# Side-chain swaps in an antibody Fv against a bacterial DUF2442 protein

The target was a bacterial DUF2442 domain-containing protein.

Target sequence: MYWDVKVVRPQPDYTLYVELENGQKGLFDMKPYLDHGIFRELRDTAYFARVDILFGAVTWPNGQDVAPETLLAELKQPA

Starting Fv, with heavy and light chains each numbered sequentially: VH: EVQLLESGGGLVQPGGSLRLSCAASGFTFSDYYMAWVRQAPGKGLEWVSLLSRKGDVAYYADSVKGRFTISRDNSKNTLFLQMNRLRVEDTAVYFCVRRLHLLSGTLELWGRGTLVTVSS VL: DIQMTQSPSTLSASVGDRVTMTCRASQTILKSLAWYQQKPGKAPKLLIYQASNLESGIPSRFSGSGSGTEFTLTISSLQPDDVATYYCQQALGPRTFGLGTKVEIK

Folding the sequences together gives this model.
Amino acid sequence: MYWDVKVVRPQPDYTLYVELENGQKGLFDMKPYLDHGIFRELRDTAYFARVDILFGAVTWPNGQDVAPETLLAELKQPA
Amino acid sequence: EVQLLESGGGLVQPGGSLRLSCAASGFTFSDYYMAWVRQAPGKGLEWVSLLSRKGDVAYYADSVKGRFTISRDNSKNTLFLQMNRLRVEDTAVYFCVRRLHLLSGTLELWGRGTLVTVSS
Amino acid sequence: DIQMTQSPSTLSASVGDRVTMTCRASQTILKSLAWYQQKPGKAPKLLIYQASNLESGIPSRFSGSGSGTEFTLTISSLQPDDVATYYCQQALGPRTFGLGTKVEIK
């Protein structure tokens, strides 16, 4: 998909660096989600670091995900 | 109580246009990604479109891209689907759907649907 | 594209039976799978999300399991109210539904 995730890298303080196939780049802050349901597992920084890409989406091994359209809508440009 | 109520379906000729509306109530509409899913008579489910909370980012299935436009008015708690250049294969019940809160692509709450029939 | 294959296409059982239906993804989707129930003339209803989490208000006789490419929905004791078509959905990437399993009472 045109805005599929191309690159994801874990950053300090539960932040993700993301590049989309459409050329957009930015940071996505996971902290607002860490108290919600299955995302509580991401508080473990070793687990947070296991972020990967599957079918253009940001994923973690136990099924947490961030859809590319969510990232497209909500990425913040790097300062 | 939490509700989604679709309207605007009907009979239209191929090449025509329709605008579907979905009235939301009982929840903070502006906090949710919203979607349209359709079901042709006697067939399975097909997702159509997804729209961000602010309405500034939209995603479309390849079969409708360029012909359908999803939008929302958060002040009126309403989701829309503008359908142009309709084809017979667009005939379906169209469901307004609320995506599960947070980041999942799971479709949590479904409306009753509105029937669109495209026939000459 | 990920293909979602459901089996069986139709399942007939008696009230009280344990019934199981399967959903297979053409590639791993981890646990990003949802199950929906659709009764005739009604909208679909979410039953299970993330393969095994029961949605609020759904009877405990429903359960889901699996990860990767193979997933199951189980009804521990079939009730007349469970007559419906059941759809799985992959919730990652291009969102795709299975073709459904229709559950009937003998």

All structures and binding outcomes described here came from computation, and none was measured.

## The heavy chain and the helix around target E69

The first design made the swap L50A in heavy CDR-H2, where the leucine had rested against target E69. Predicted affinity fell, and the starting Fv remained the parent. The variant could not be placed reliably on the target, but alanine was probably too short to cover the glutamate's nonpolar stem.

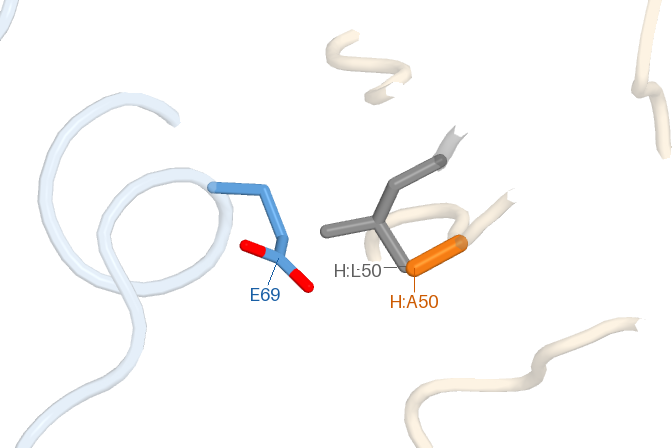
Heavy L50A beside target E69, with the old side chain in gray, the new one in orange and target residues in blue. Dashes in these pictures mark polar contacts in a single prediction; the description keeps to bonds found in a majority of the models.

Heavy V57G, also in CDR-H2, removed a valine that lay against target L72 and A73. This design was a poorer predicted binder and was dropped. Its pose was uncertain too. Glycine may have left the nonpolar patch uncovered and loosened the loop.

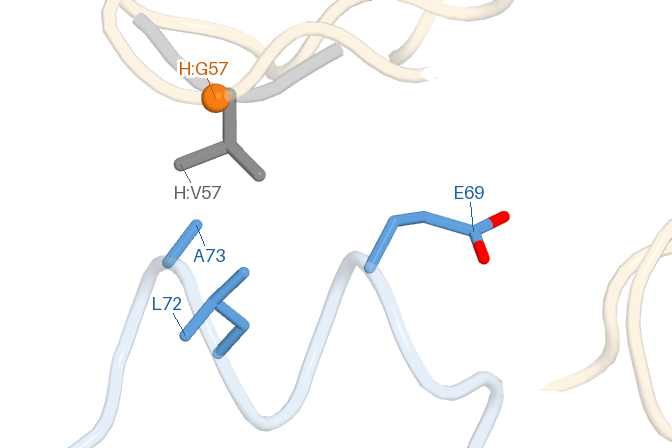
Heavy V57G with target E69, L72 and A73.

The next design paired heavy Y33N in CDR-H1 with light S32N in CDR-L1. The tyrosine had touched target T70 and hydrogen-bonded to E74, while the serine only grazed target D65. Predicted affinity rose, and the pair entered the parent. Heavy N33 lay against E69 and hydrogen-bonded to T70, light N32 met target G63, and heavy V57 gained E69. These contacts apparently outweighed losses in CDR-H3, where heavy R99, L102 and L103 let go of target T70, H36 and F28, respectively.

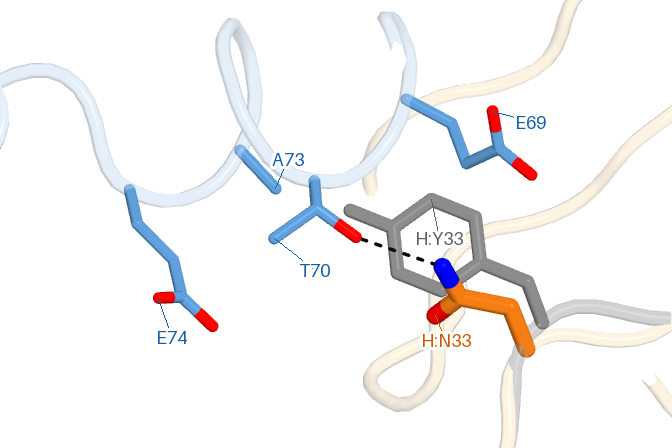
Heavy Y33N with target E69, T70, A73 and E74.

Light N32S then restored the serine in place of the asparagine that sat against target G63. The design was expected to be a weaker binder, so asparagine stayed. Serine hydrogen-bonded to the G63 backbone, and heavy L103 regained target F28, so the contacts did not readily explain the decline. The reversal did suggest that light N32 had contributed to the preceding gain.

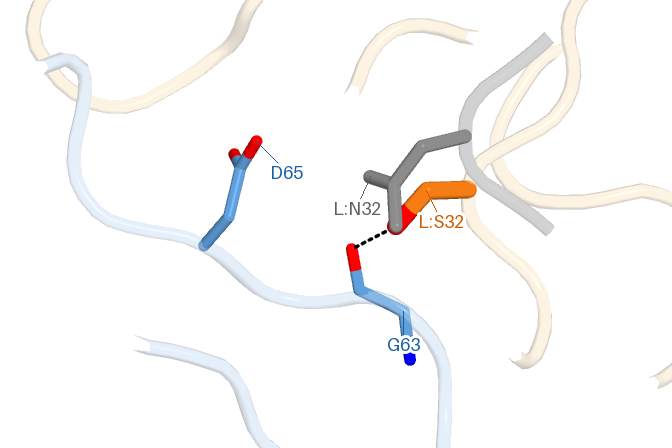
Light N32S with target G63 and D65.

Heavy V57L lengthened the side chain that now touched target E69, L72 and A73. Predicted affinity fell sharply, and the parent was kept. No dependable pose emerged. Since both glycine and leucine had fared poorly, the site seemed to favor valine's compact, branched shape over greasiness alone.

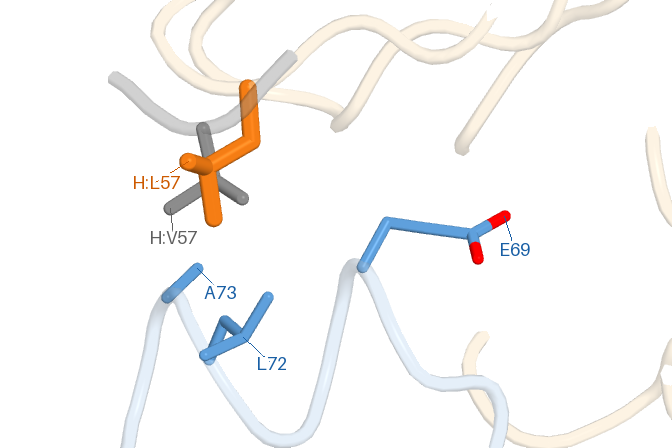
Heavy V57L with target E69, L72 and A73.

Heavy V57K changed the same valine, together with heavy L102H in CDR-H3, whose leucine had leaned on target Y33. The result was a much poorer predicted binder and was discarded. Its placement was unresolved. Both swaps put polar groups on nonpolar contacts, and either could have been responsible.

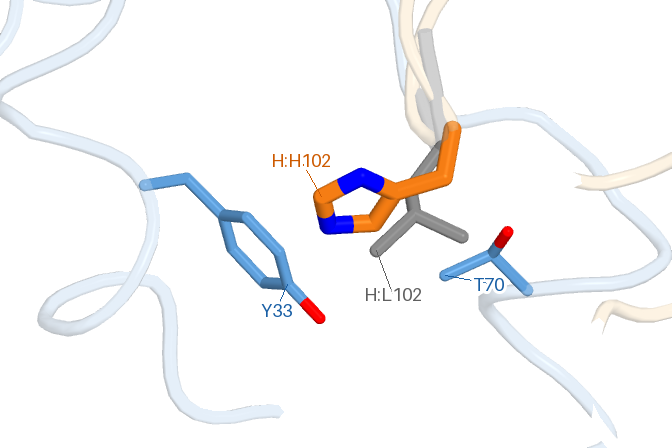
Heavy L102H with target Y33 and T70.

## The light-chain edge and neighboring heavy loops

Light L92I and G93K altered adjacent residues of CDR-L3. The leucine had covered target L54, A57, T59 and D65, and the glycine had just brushed A57. Predicted affinity was essentially unchanged, and neither swap was retained. Light I92 touched target L54 and F55, while light K93 reached target W3 and formed a salt bridge with D4. The new contacts may simply have offset those given up.

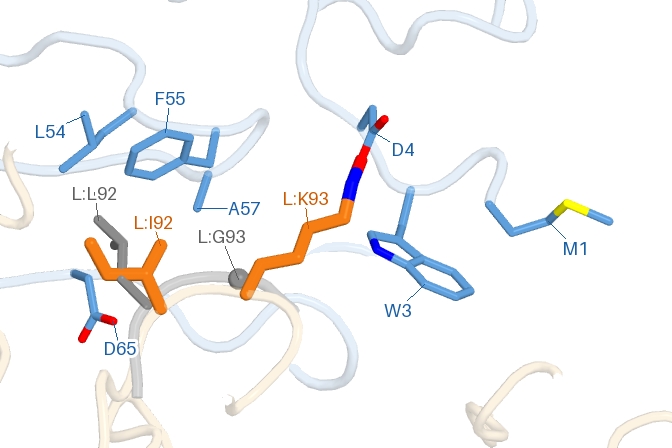
Light L92I and G93K with target M1, W3, D4, L54, F55, A57 and D65.

Heavy V57R was combined with light T28W in CDR-L1. The valine had met target E69, L72 and A73, whereas the threonine made only glancing contact with target L54 and F55. This design was expected to be a far weaker binder and went no further. It had no trustworthy pose. A long arginine at heavy 57 fitted the pattern of poor tolerance there, although the tryptophan's effect could not be separated.

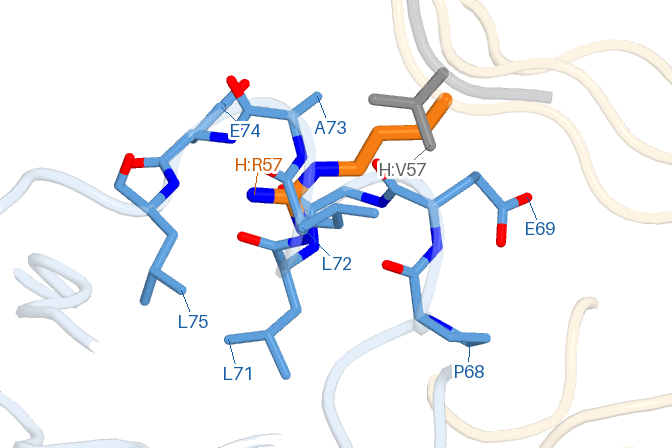
Heavy V57R, with the variant laid onto the parent's pose, beside target residues P68 through L75.

Three heavy swaps came next: R53Q in CDR-H2, and L103S and S104R in CDR-H3. R53 had formed a salt bridge with target E74, L103 had contacted target F39, and S104 had skimmed target D65 and A67. Predicted affinity fell, leaving the parent in place. Heavy Q53 and S103 scarcely reached the target. Heavy R104, however, formed a salt bridge with D65, hydrogen-bonded to target T59 and the L54 backbone, and lay against A57, A67 and P68. That network apparently could not offset the other losses, or the cost of burying a charge.

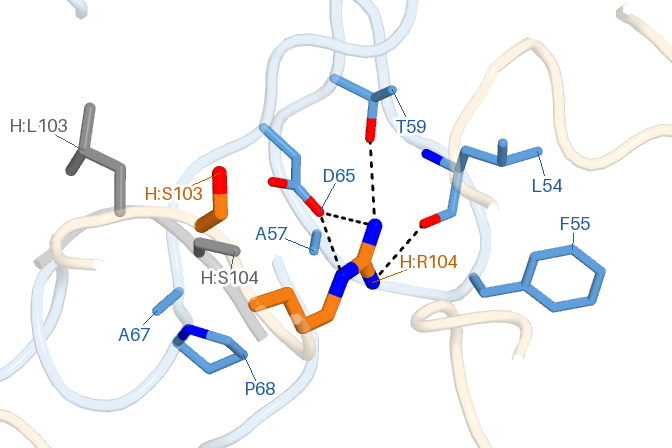
Heavy S104R and L103S with target L54, F55, A57, T59, D65, A67 and P68.

Another design joined heavy Y59F in CDR-H2, heavy S104I and light R95K in CDR-L3. The tyrosine had touched target W3, the serine had been marginally near target D65 and A67, and the arginine had rested on target P68. It was a better predicted binder and became the parent. Heavy F59 spread across W3, P68, E69 and L72, heavy I104 met target I38 and F39, and heavy L103 regained target F28. Light K95 held no stable contact. Broader nonpolar burial was the likely benefit, though no swap was tested alone.

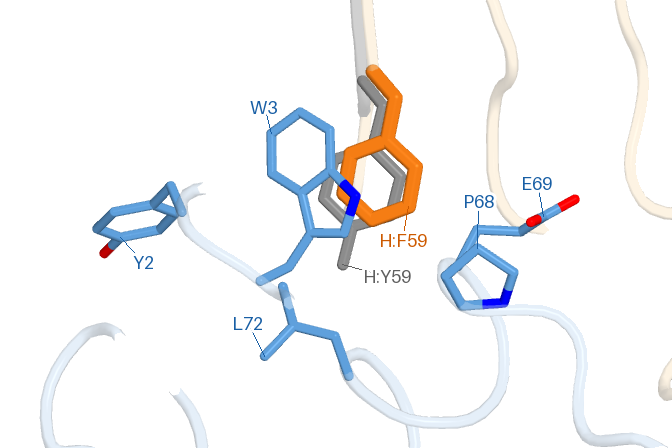
Heavy Y59F with target Y2, W3, P68, E69 and L72.

## The aromatic pocket and the helix face

Heavy N33Y, heavy L103F and light Q50W in CDR-L2 each introduced an aromatic ring. The asparagine had hydrogen-bonded to target E69 and T70. The leucine had filled a pocket of target F28, M30, Y33, F39 and V66, and the glutamine had touched target I38. Predicted affinity fell, and none was carried forward. Heavy Y33 bonded to E74 instead, heavy F103 kept the pocket and added T70, and light W50 extended over target N62, G63 and Q64. Meanwhile, heavy S52 and V57 lost E69, and heavy F59 lost P68. The added bulk may have eased CDR-H2 away from the helix.

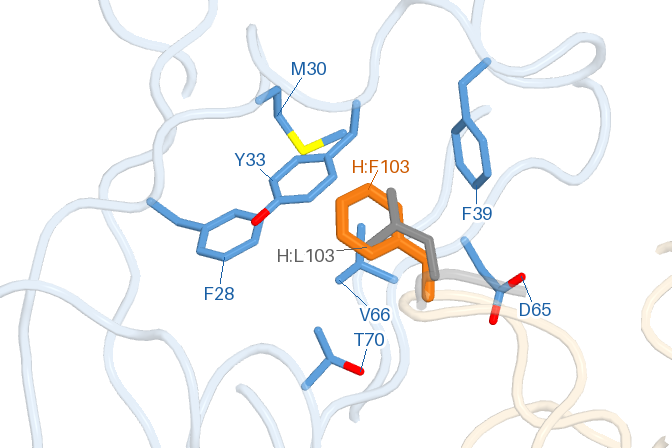
Heavy L103F with target F28, M30, Y33, F39, D65, V66 and T70.

Heavy N33R alone replaced the asparagine that bonded to target E69 and T70. The design was a far poorer predicted binder and was set aside. No reliable arrangement was found. Despite the acidic neighbor, arginine was probably too long to reproduce asparagine's close hydrogen bonds.

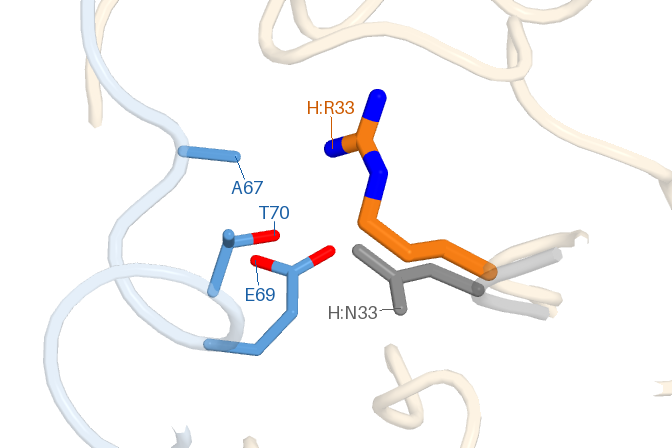
Heavy N33R with target A67, E69 and T70.

Heavy F59W was tried with light Q50N. The phenylalanine had spanned target W3, P68, E69 and L72, and the glutamine had reached target I38. A weaker binder was expected from this pair, so the parent stood. Heavy W59 touched only target M1 and W3, and the shorter light N50 hardly met I38. One side chain seemed too large for its site and the other too short, though their shares were unknown.

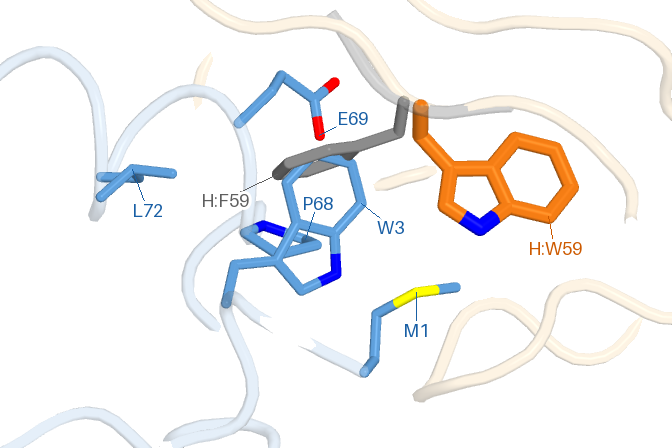
Heavy F59W with target M1, W3, P68, E69 and L72.

The following design carried heavy R99E and L102F in CDR-H3, plus light L30M in CDR-L1. The arginine had formed a salt bridge with target E69, heavy L102 had lain on target Y33, and light L30 on target L54. Predicted affinity fell, and the swaps were abandoned. Heavy F102 added contacts with target T70 and E74, and light M30 with target T59 and P61. Heavy E99, however, put a negative charge beside E69, and heavy N33 lost its hydrogen bond there. Repulsion was a plausible cause, though it was not isolated.

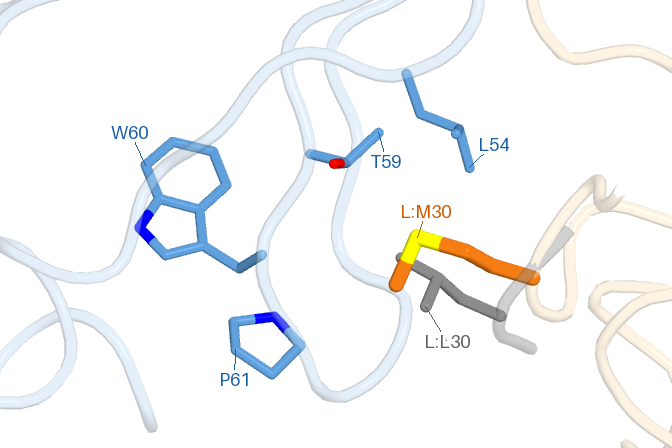
Light L30M with target L54, T59, W60 and P61.

Heavy S52Y enlarged a CDR-H2 serine that had touched only target E69. Predicted affinity rose markedly, and this design became the parent. The tyrosine lay along E69, T70, A73 and E74 and hydrogen-bonded to E74, while heavy R53 gave up its salt bridge to that residue. As the only swap, it could be credited with the gain, probably because its ring covered helix surface that serine could not reach.

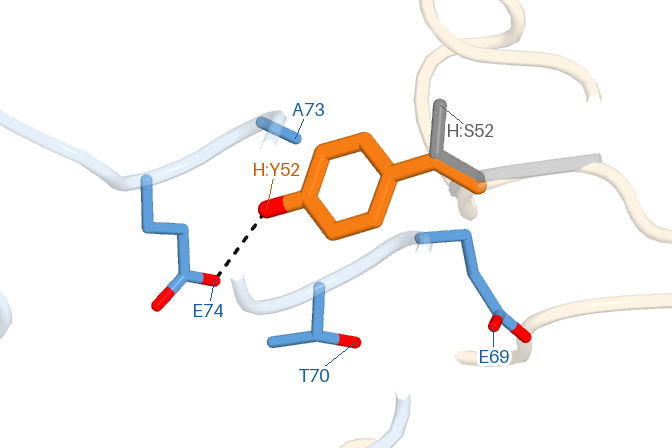
Heavy S52Y with target E69, T70, A73 and E74.

Heavy L103E, light L30N and light L92E replaced three leucines with polar residues. Heavy L103 had occupied the aromatic pocket, light L30 had covered target L54, T59 and P61, and light L92 had met target L54, A57 and D65. The design was expected to be a much weaker binder and was not kept. Heavy E103 retained only target F39, light N30 retained only L54, and light E92 brought its charge close to the like-charged D65. Lost nonpolar burial and repulsion could both have contributed.

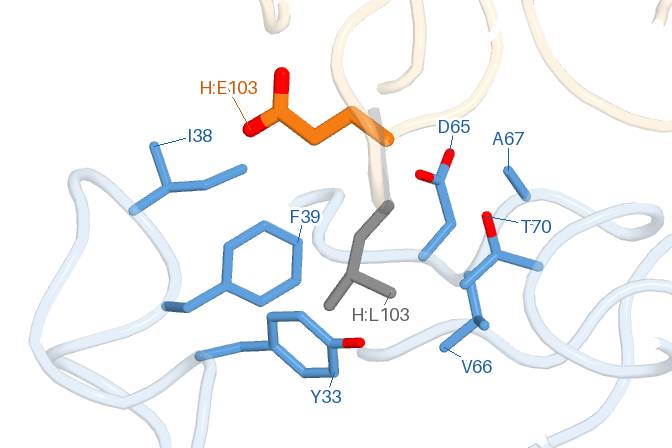
Heavy L103E with target Y33, I38, F39, D65, V66, A67 and T70.

Heavy N33S and V57Y were combined with light N53F in CDR-L2. Heavy N33 had bonded to target E69 and T70, heavy V57 had touched E69, L72 and A73, and light N53 had only brushed target I38. Predicted affinity fell steeply, and the parent was retained. Light F53 settled against I38, but heavy S33 lost the hydrogen bonds and heavy Y57 lost E69. Heavy contacts with target Y2 and W3 also dwindled, suggesting that the heavy chain had shifted.

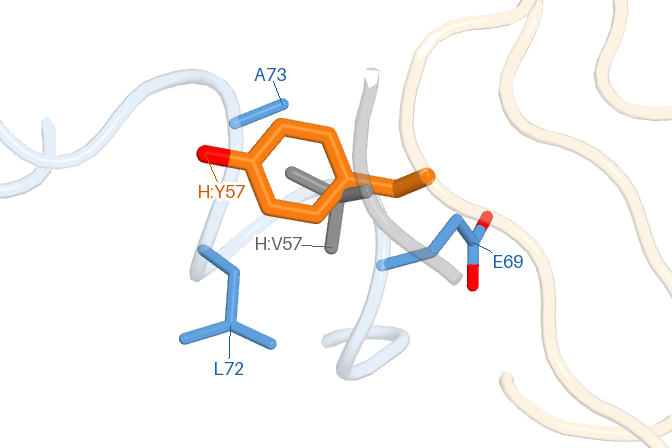
Heavy V57Y with target E69, L72 and A73.

## What the target wants from a binder

The best design carried heavy Y33N, S52Y, Y59F and S104I with light S32N and R95K. It was a far better predicted binder than the starting Fv, and its interface was modelled with confidence.

Its sequence was: VH: EVQLLESGGGLVQPGGSLRLSCAASGFTFSDYNMAWVRQAPGKGLEWVSLLYRKGDVAFYADSVKGRFTISRDNSKNTLFLQMNRLRVEDTAVYFCVRRLHLLIGTLELWGRGTLVTVSS VL: DIQMTQSPSTLSASVGDRVTMTCRASQTILKNLAWYQQKPGKAPKLLIYQASNLESGIPSRFSGSGSGTEFTLTISSLQPDDVATYYCQQALGPKTFGLGTKVEIK

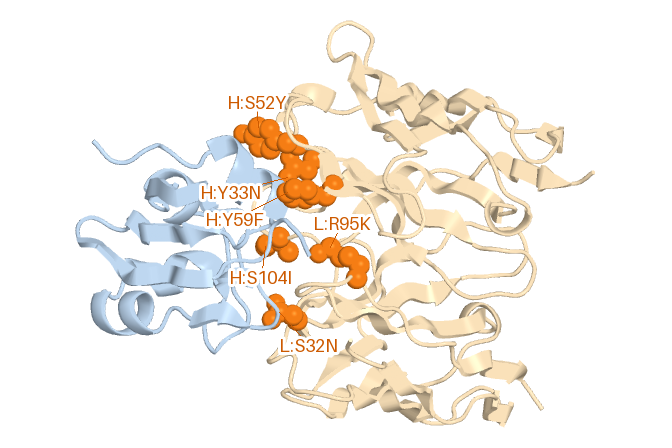
The whole final complex, with the target in pale blue, the binder in pale orange and side chains that differ from the start as orange spheres.

The predictions favored close coverage of the target helix from P68 to E74. The clearest support was for tyrosine at heavy 52, leucine at heavy 50 and valine at heavy 57. Heavy N33 supplied short-range hydrogen bonds to E69 and T70, heavy R99 countered the charge of E69, and heavy F59 linked the helix to target Y2 and W3.

Elsewhere, the predictions favored mainly nonpolar side chains, although this evidence came from combined swaps. Heavy L103 filled the pocket around target F28, M30, Y33, F39 and V66, with heavy I104 beside it on I38 and F39. Light L30 and L92 covered the surface around target L54. At light 32, near target G63, asparagine was preferred to serine.

The predictions argued against changing heavy V57, placing arginine at heavy 33, setting acidic residues near target E69 or D65, and making the contacting leucines polar. Extra bulk and new salt bridges were not enough in themselves. Added contacts were best sought where they left the existing fit against the helix intact.